The surface covered by this 67-residue minibinder consists of an exposed β-strand, the loops at either end of it, part of the neighboring strand and one face of a nearby helix. It belongs to a bacterial NifU-like iron-sulfur cluster biosynthesis protein.

Target sequence: MVTEITIQDSERKMLSEAGYGDPAIEYYLGKKHMGSIENANQISFKVGSCGDTMKIYLKVDEDEIVQDAKYEITGCAGAISAAMATVDLVKGKTVDQALKINDGDVFRVLESIPEKKHHCIQLAVKTMHQGLEEFQMAHVS

Starting binder sequence: SSNAALGFVMRPRRINDHELGKSITLAPGASVAVADRAMDEVIRRFWPYRAEMRRLRRRRHHHGSHQ

Backbone model:
Amino acid sequence: MVTEITIQDSERKMLSEAGYGDPAIEYYLGKKHMGSIENANQISFKVGSCGDTMKIYLKVDEDEIVQDAKYEITGCAGAISAAMATVDLVKGKTVDQALKINDGDVFRVLESIPEKKHHCIQLAVKTMHQGLEEFQMAHVS
Amino acid sequence: SSNAALGFVMRPRRINDHELGKSITLAPGASVAVADRAMDEVIRRFWPYRAEMRRLRRRRHHHGSHQ
């Protein structure tokens, strides 16, 4: 009897069966950091080898703390999950600290994603690093 | 040395066949919407590359289905 499965419950089941861990699923469903930032001071864009695209908006304050970060993404659940987890790892850190966040750190937060989606972690981290590095270079005197 | 007439500085970075990426750093008070439109115009300039990437995405999405 299928009387109370919501669309979101169906997505959870489908993603779990595909090999996504619970943290990755919740990042995908919540999409907490999707969108733009009205007071961003850095915008960066990358295209992945798979054709997924990521645009990142960063707000870095005067102490070089990542105050906020959001992504606009065309891509799969792996791309969205990886980007959302990346933001959670870098918010509140200095640019230097955030630049040390790597693919392995993001993977540990997601716990599991399908092997064919591991490149999504790379794209999310590279997109974040590009934004942080370009901001840092623009502020070297 | 950069021109701040529009309130933002676009880092010189070429979009080419080997790497496609772009960055804009905004001065205080600069319009994100204006900078975003400038970004989107640069991206659109590479329409042939984007069309090829969309074709590849369709093939991969068909086989690797959204999950």

All structures and changes in binding described here are computed predictions, not measurements. In the starting design, the binder's second strand pairs with the target strand running from N41 to V47, while the binder's helix lies across the target sheet near F45, K55 and Y57. Each candidate is made from the best design so far and compared with it.

Candidate 1 combines S23T and D36L. Binder S23, on the pairing strand, hydrogen-bonds to target S44 and Q130 and rests against E134; binder D36, on the helix, forms a salt bridge with target K55 and a hydrogen bond with Y57. In the prediction, the pair seems unfavorable to binding. No reliable pose emerges, and the two effects cannot be separated here.

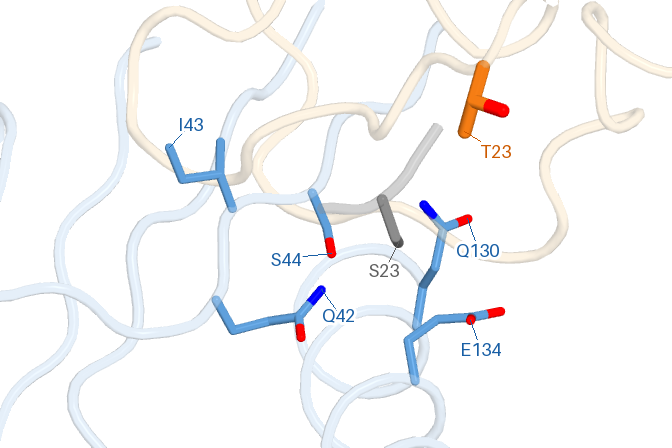
S23T overlaid on the earlier pose, with the old side chain in gray, the new one in orange and target residues, including S44, Q130 and E134, in blue. In every panel, a dashed line is a polar contact in that particular model; the text goes by what most predictions agree on, which may be fewer bonds.

Candidate 2 carries S23Q, D40E and M53S. Binder S23 touches target S44, Q130 and E134; on the binder helix, D40 pairs with target K55 and M53 has no lasting contact. Together the mutations lower predicted affinity. The binder's placement is uncertain, although lengthening two polar side chains may spoil the geometry of their contacts.

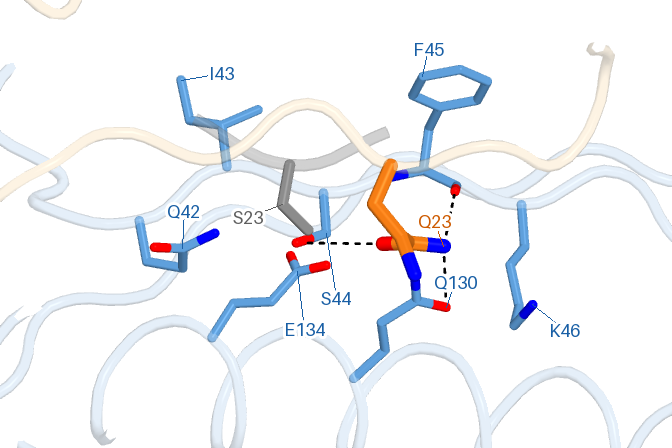
S23Q beside target S44, Q130 and E134.

Candidate 3 introduces K22R and I24N in the pairing strand, where the backbone of K22 bonds to target F45 and Q130, and that of I24 to target Q42 and I43. The computed effect on binding is unfavorable. No dependable contacts can be assigned, but asparagine favors strands less than isoleucine does and might weaken the pairing.

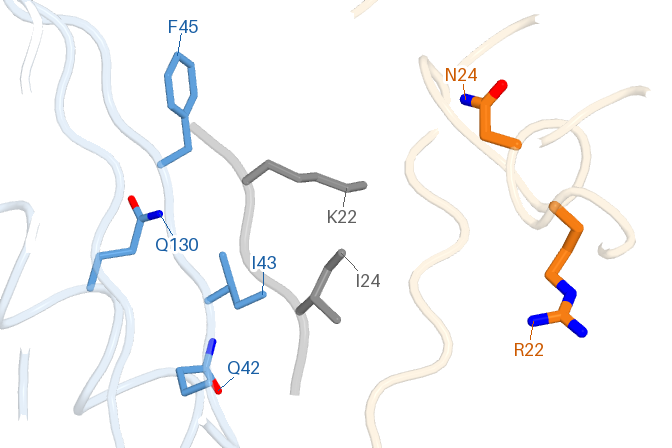
I24N and K22R overlaid on the earlier pose, with target Q42, I43, F45 and Q130.

Candidate 4 makes D36L alone, replacing the aspartate that engages target K55 and Y57. With this mutation, predicted affinity slips. The pose is unresolved, but leucine can form neither the salt bridge nor the hydrogen bond, a likely cost in this design. D36L could thus account for the result of candidate 1 without any contribution from S23T.

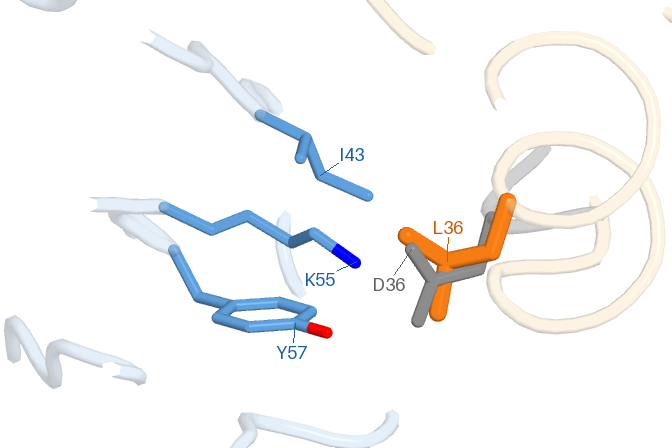
D36L beside target I43, K55 and Y57.

Candidate 5 pairs M53Y with H66V, at binder helix positions that have no persistent contact with the target. According to the model, they probably do not alter affinity. The bound arrangement is uncertain, though the outcome fits two positions lying outside the interface.

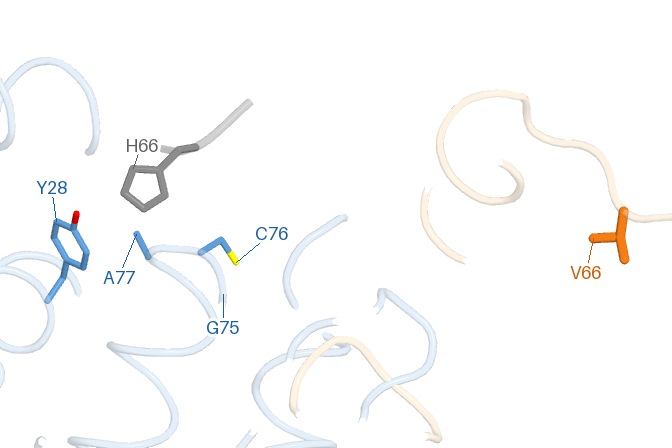
H66V overlaid on the earlier pose, with target Y28, G75, C76 and A77.

Candidate 6 makes M39H in the binder helix, where methionine lies against target I43, S44 and F45. When this mutation is modeled, the complex is destabilized. Histidine cannot be placed with confidence; its rigid, polar ring is presumably a poor substitute for a flexible nonpolar chain on this largely hydrophobic patch.

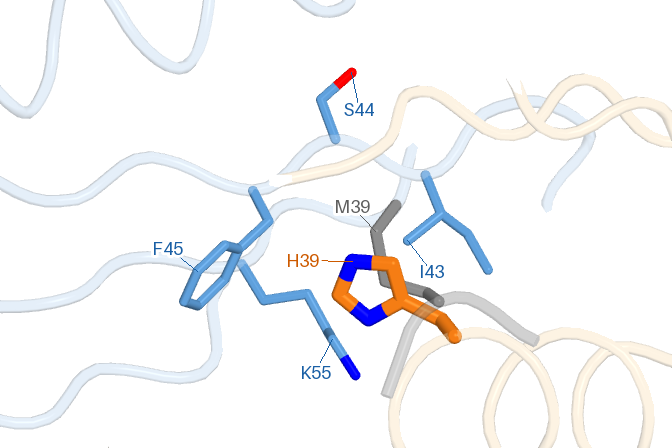
M39H beside target I43, S44, F45 and K55.

Candidate 7 makes H66D near the binder's C-terminus, where histidine has no regular partner on the target. The mutation seems inconsequential for predicted binding. Aspartate finds no steady partner either, and a salt bridge that appears elsewhere, between binder E19 and target K126, brings no evident advantage.

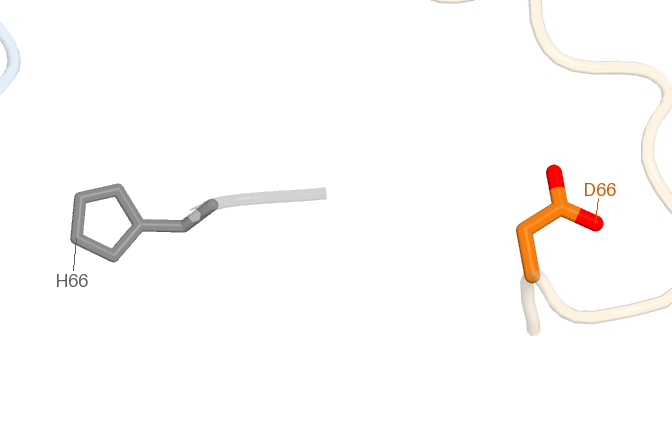
H66D, with the old binder overlaid on the new pose and no target residue near enough to draw.

Candidate 8 combines I24E, D40K and Y49I. Binder I24 bonds through its backbone to target Q42 and I43, binder D40 pairs with target K55, and binder Y49 makes no sustained contact. This combination lowers the expected affinity. It yields no trustworthy pose; repulsion between the new lysine and target K55 is plausible, but no single mutation can be blamed.

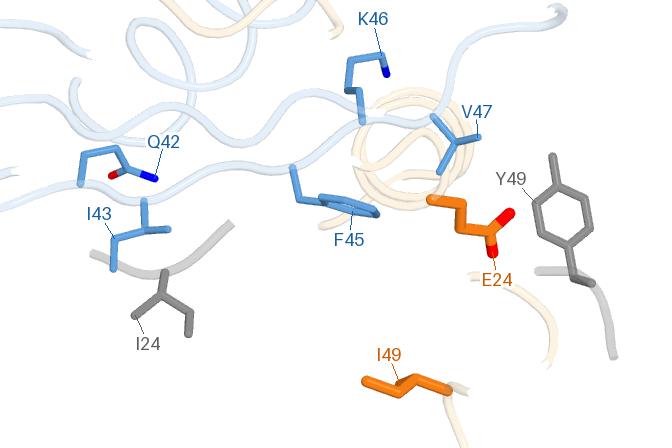
I24E and Y49I overlaid on the earlier pose, with target Q42, I43, F45, K46 and V47.

Candidate 9 makes H66W, putting a large aromatic group in place of the binder's unengaged histidine. The predicted effect is neutral. Tryptophan gains no lasting contact, and the bridge from binder E19 to target K126 appears again. Position 66 evidently tolerates very different side chains, and the starting design remains the best design so far.

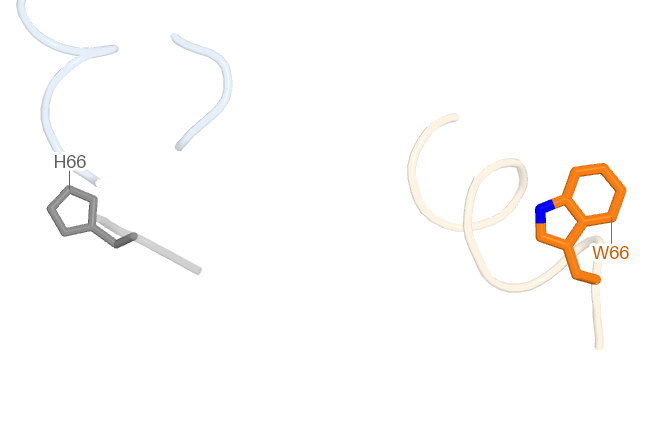
H66W, with the old binder overlaid on the new pose and no target residue within drawing range.

Candidate 10 makes S23N, at the binder serine that touches target S44, Q130 and E134. With this mutation, predicted affinity climbs, and the candidate becomes the best design so far. Asparagine keeps those contacts and also nestles against Q130. Its short amide may fill the space between the target's strand and helix better than serine does. Threonine and glutamine appear only alongside other mutations, so their own effects remain unknown.

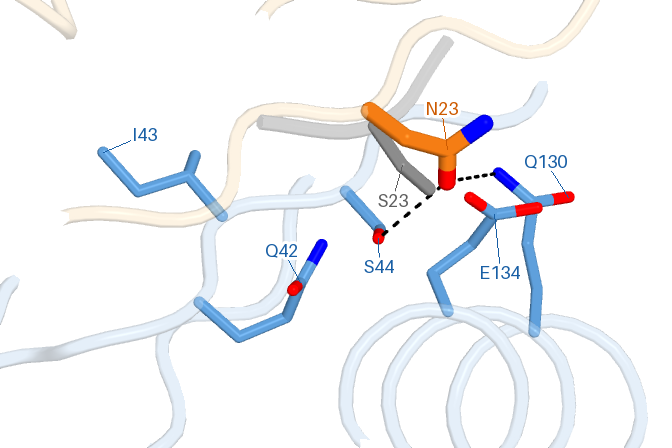
S23N beside target S44, Q130 and E134.

Candidate 11 adds D36A to the N23 design, removing the carboxylate that meets target K55 and Y57. Per the model, this probably lowers affinity by a large margin. No reliable pose remains, suggesting that the design, as it stands, depends heavily on these polar contacts.

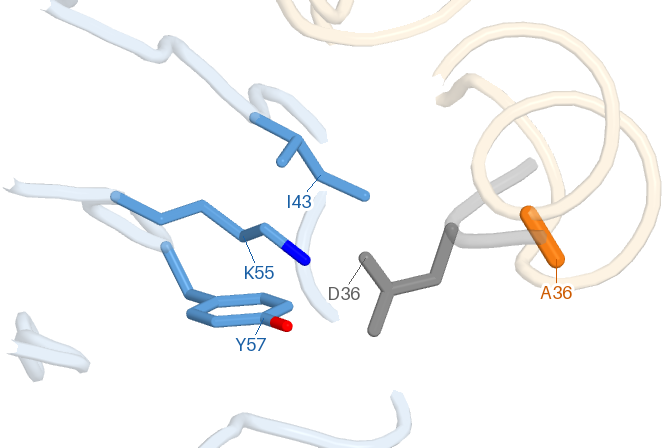
D36A overlaid on the earlier pose, with target I43, K55 and Y57.

Candidate 12 makes V32M in the binder helix, where valine sits against target loop residues E38, N39 and A40 and the ring of Y57. The modeled complex is strongly destabilized. The methionine's contacts cannot be established, but its longer chain may not fit a recess that accommodates compact valine.

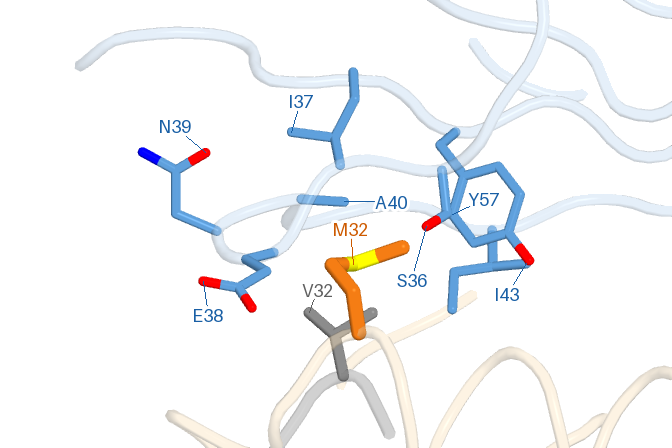
V32M overlaid on the earlier pose, near target E38, N39, A40 and Y57.

Candidate 13 makes K22V, at a binder strand position whose backbone pairs with target F45. Placed in the best design so far, it appears favorable to predicted binding and is carried forward with N23. Valine preserves the backbone bond and adds nonpolar contact with F45. This packing and valine's preference for strands may both contribute.

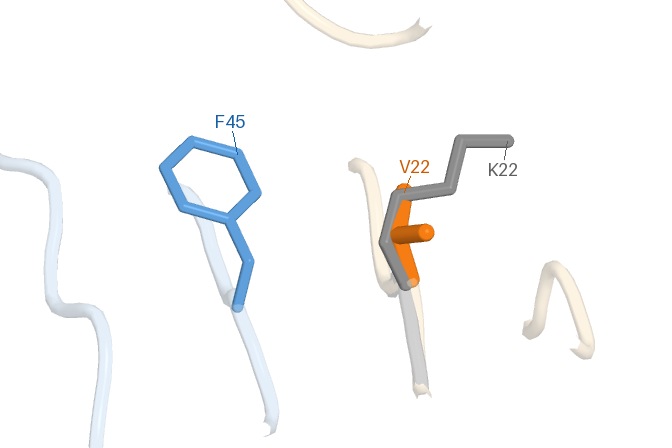
K22V beside target F45.

Candidate 14 combines N23S, V32N and R54T. Binder N23 contacts target S44, Q130 and E134; binder V32 meets target E38 to A40 and Y57; binder R54 only grazes target G48 and S49. The three mutations sharply lower predicted affinity. S23 loses the packing against Q130, and T54 has no stable contact. N32 hydrogen-bonds to the backbone of target I37 and E38 but retains packing only with E38. Taken with V32M, this suggests that position 32 prefers a compact nonpolar residue, although V32N is not tested alone.

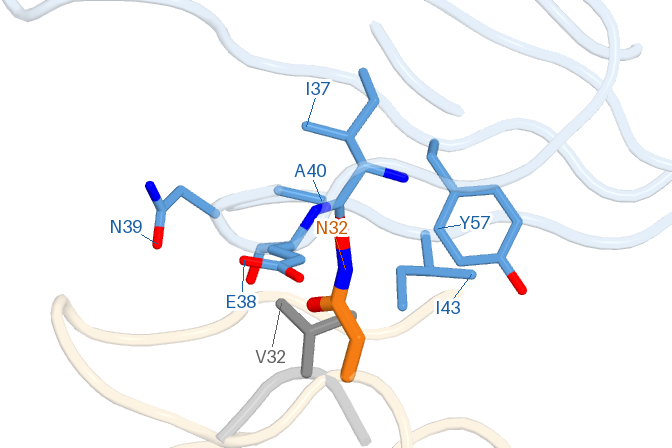
V32N beside target I37, E38, N39, A40 and Y57.

Candidate 15 makes H18E in a binder loop that brushes target V47, G48 and S49. Its computed effect on binding is neutral, and the best design so far is unchanged. Glutamate touches the same residues just as lightly, probably because this uncharged stretch offers it no strong partner.

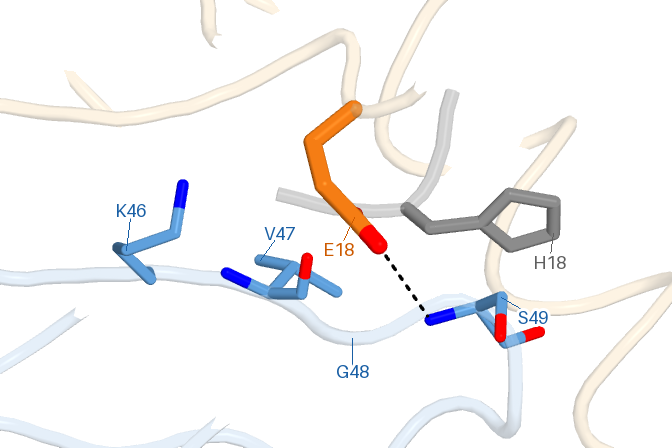
H18E, with the old binder overlaid on the new pose, near target K46, V47, G48 and S49.

Candidate 16 pairs G21D with D40Q. Binder G21, in the pairing strand, makes only glancing contact with target F45 and Q130, while binder D40 forms a salt bridge with target K55. Where both mutations are made, predicted affinity rises, and both are carried forward. D21 forms a salt bridge with target K46 and lies against Q130, whereas Q40 scarcely reaches K55 and binder V32 loses its contact with target N39. The contacts point to D21 as the source of the gain, but no candidate isolates it.

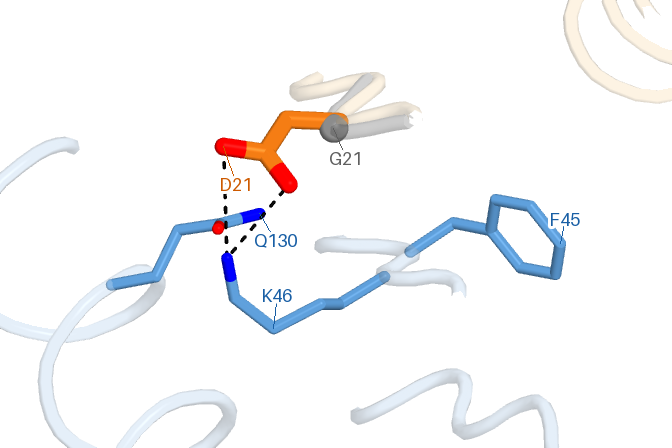
G21D beside target F45, K46 and Q130.

Candidate 17 combines H18E, D36A and Q40D. Binder H18 skims target V47 and G48, binder D36 engages target K55 and Y57, and binder Q40 lies at the edge of contact with K55. According to the model, the combination probably boosts affinity, and it becomes the best design so far. D40 recovers its salt bridge with K55, while E18 and A36 make only faint contacts. Elsewhere, binder E19 gains a hydrogen bond to the backbone of target S49, and binder L20 gains packing with target F45 and V47.

The contacts do not fully explain the contrast with candidate 11, which also has A36 and D40. One possibility is that a strand now carrying D21 and V22 holds well enough to make D36 dispensable. The result does not show that alanine itself helps.

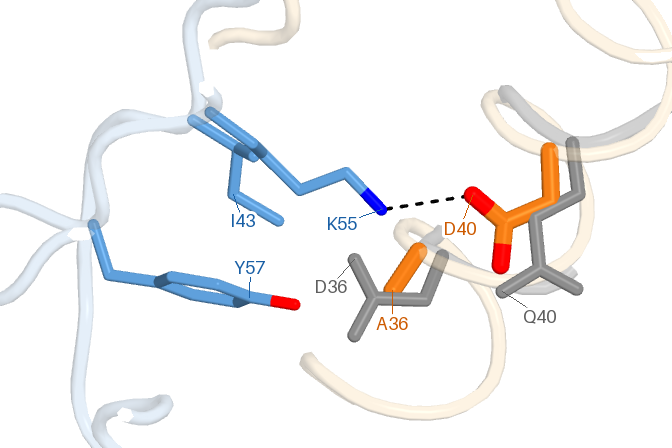
D36A and Q40D beside target I43, K55 and Y57.

Candidate 17 is the best design overall, with a confidently modeled interface and far better predicted binding than the start. It carries H18E, G21D, K22V, S23N and D36A, with position 40 back to its original aspartate.

Final binder sequence: SSNAALGFVMRPRRINDEELDVNITLAPGASVAVAARAMDEVIRRFWPYRAEMRRLRRRRHHHGSHQ

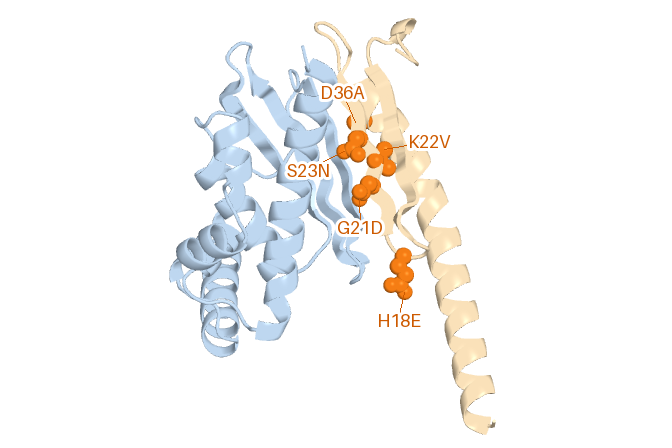
The whole final complex, with the target in pale blue, the binder in pale orange and side chains that differ from the start as orange spheres.

Against this target, the predictions favor a binder strand, residues 20 to 26, that pairs backbone to backbone with target N41 to V47. Its preferred side chains are nonpolar at L20, V22 and L26, covering target V47, F45 and I43, and a short amide at position 23 to link target S44 and Q130. An acid at position 21, facing target K46, is probably useful too, and binder R11 supplies the opposite charge to target E134.

On the binder helix, the predictions favor compact valine at position 32, flexible nonpolar methionine at 39, and an aspartate within reach of target K55, supplied by position 36 or 40. Binder I43, F46 and W47 extend the nonpolar cover over target F45 and V47, though they are not varied, while the substitutions tried singly at 18 and 66 matter little. The changes to avoid are a longer side chain at 32, histidine at 39, and removal of D36 while the strand lacks its added contacts. On the weaker evidence of combined mutations, the predictions also disfavor polar residues at 24 or 32 and a positive charge at 40.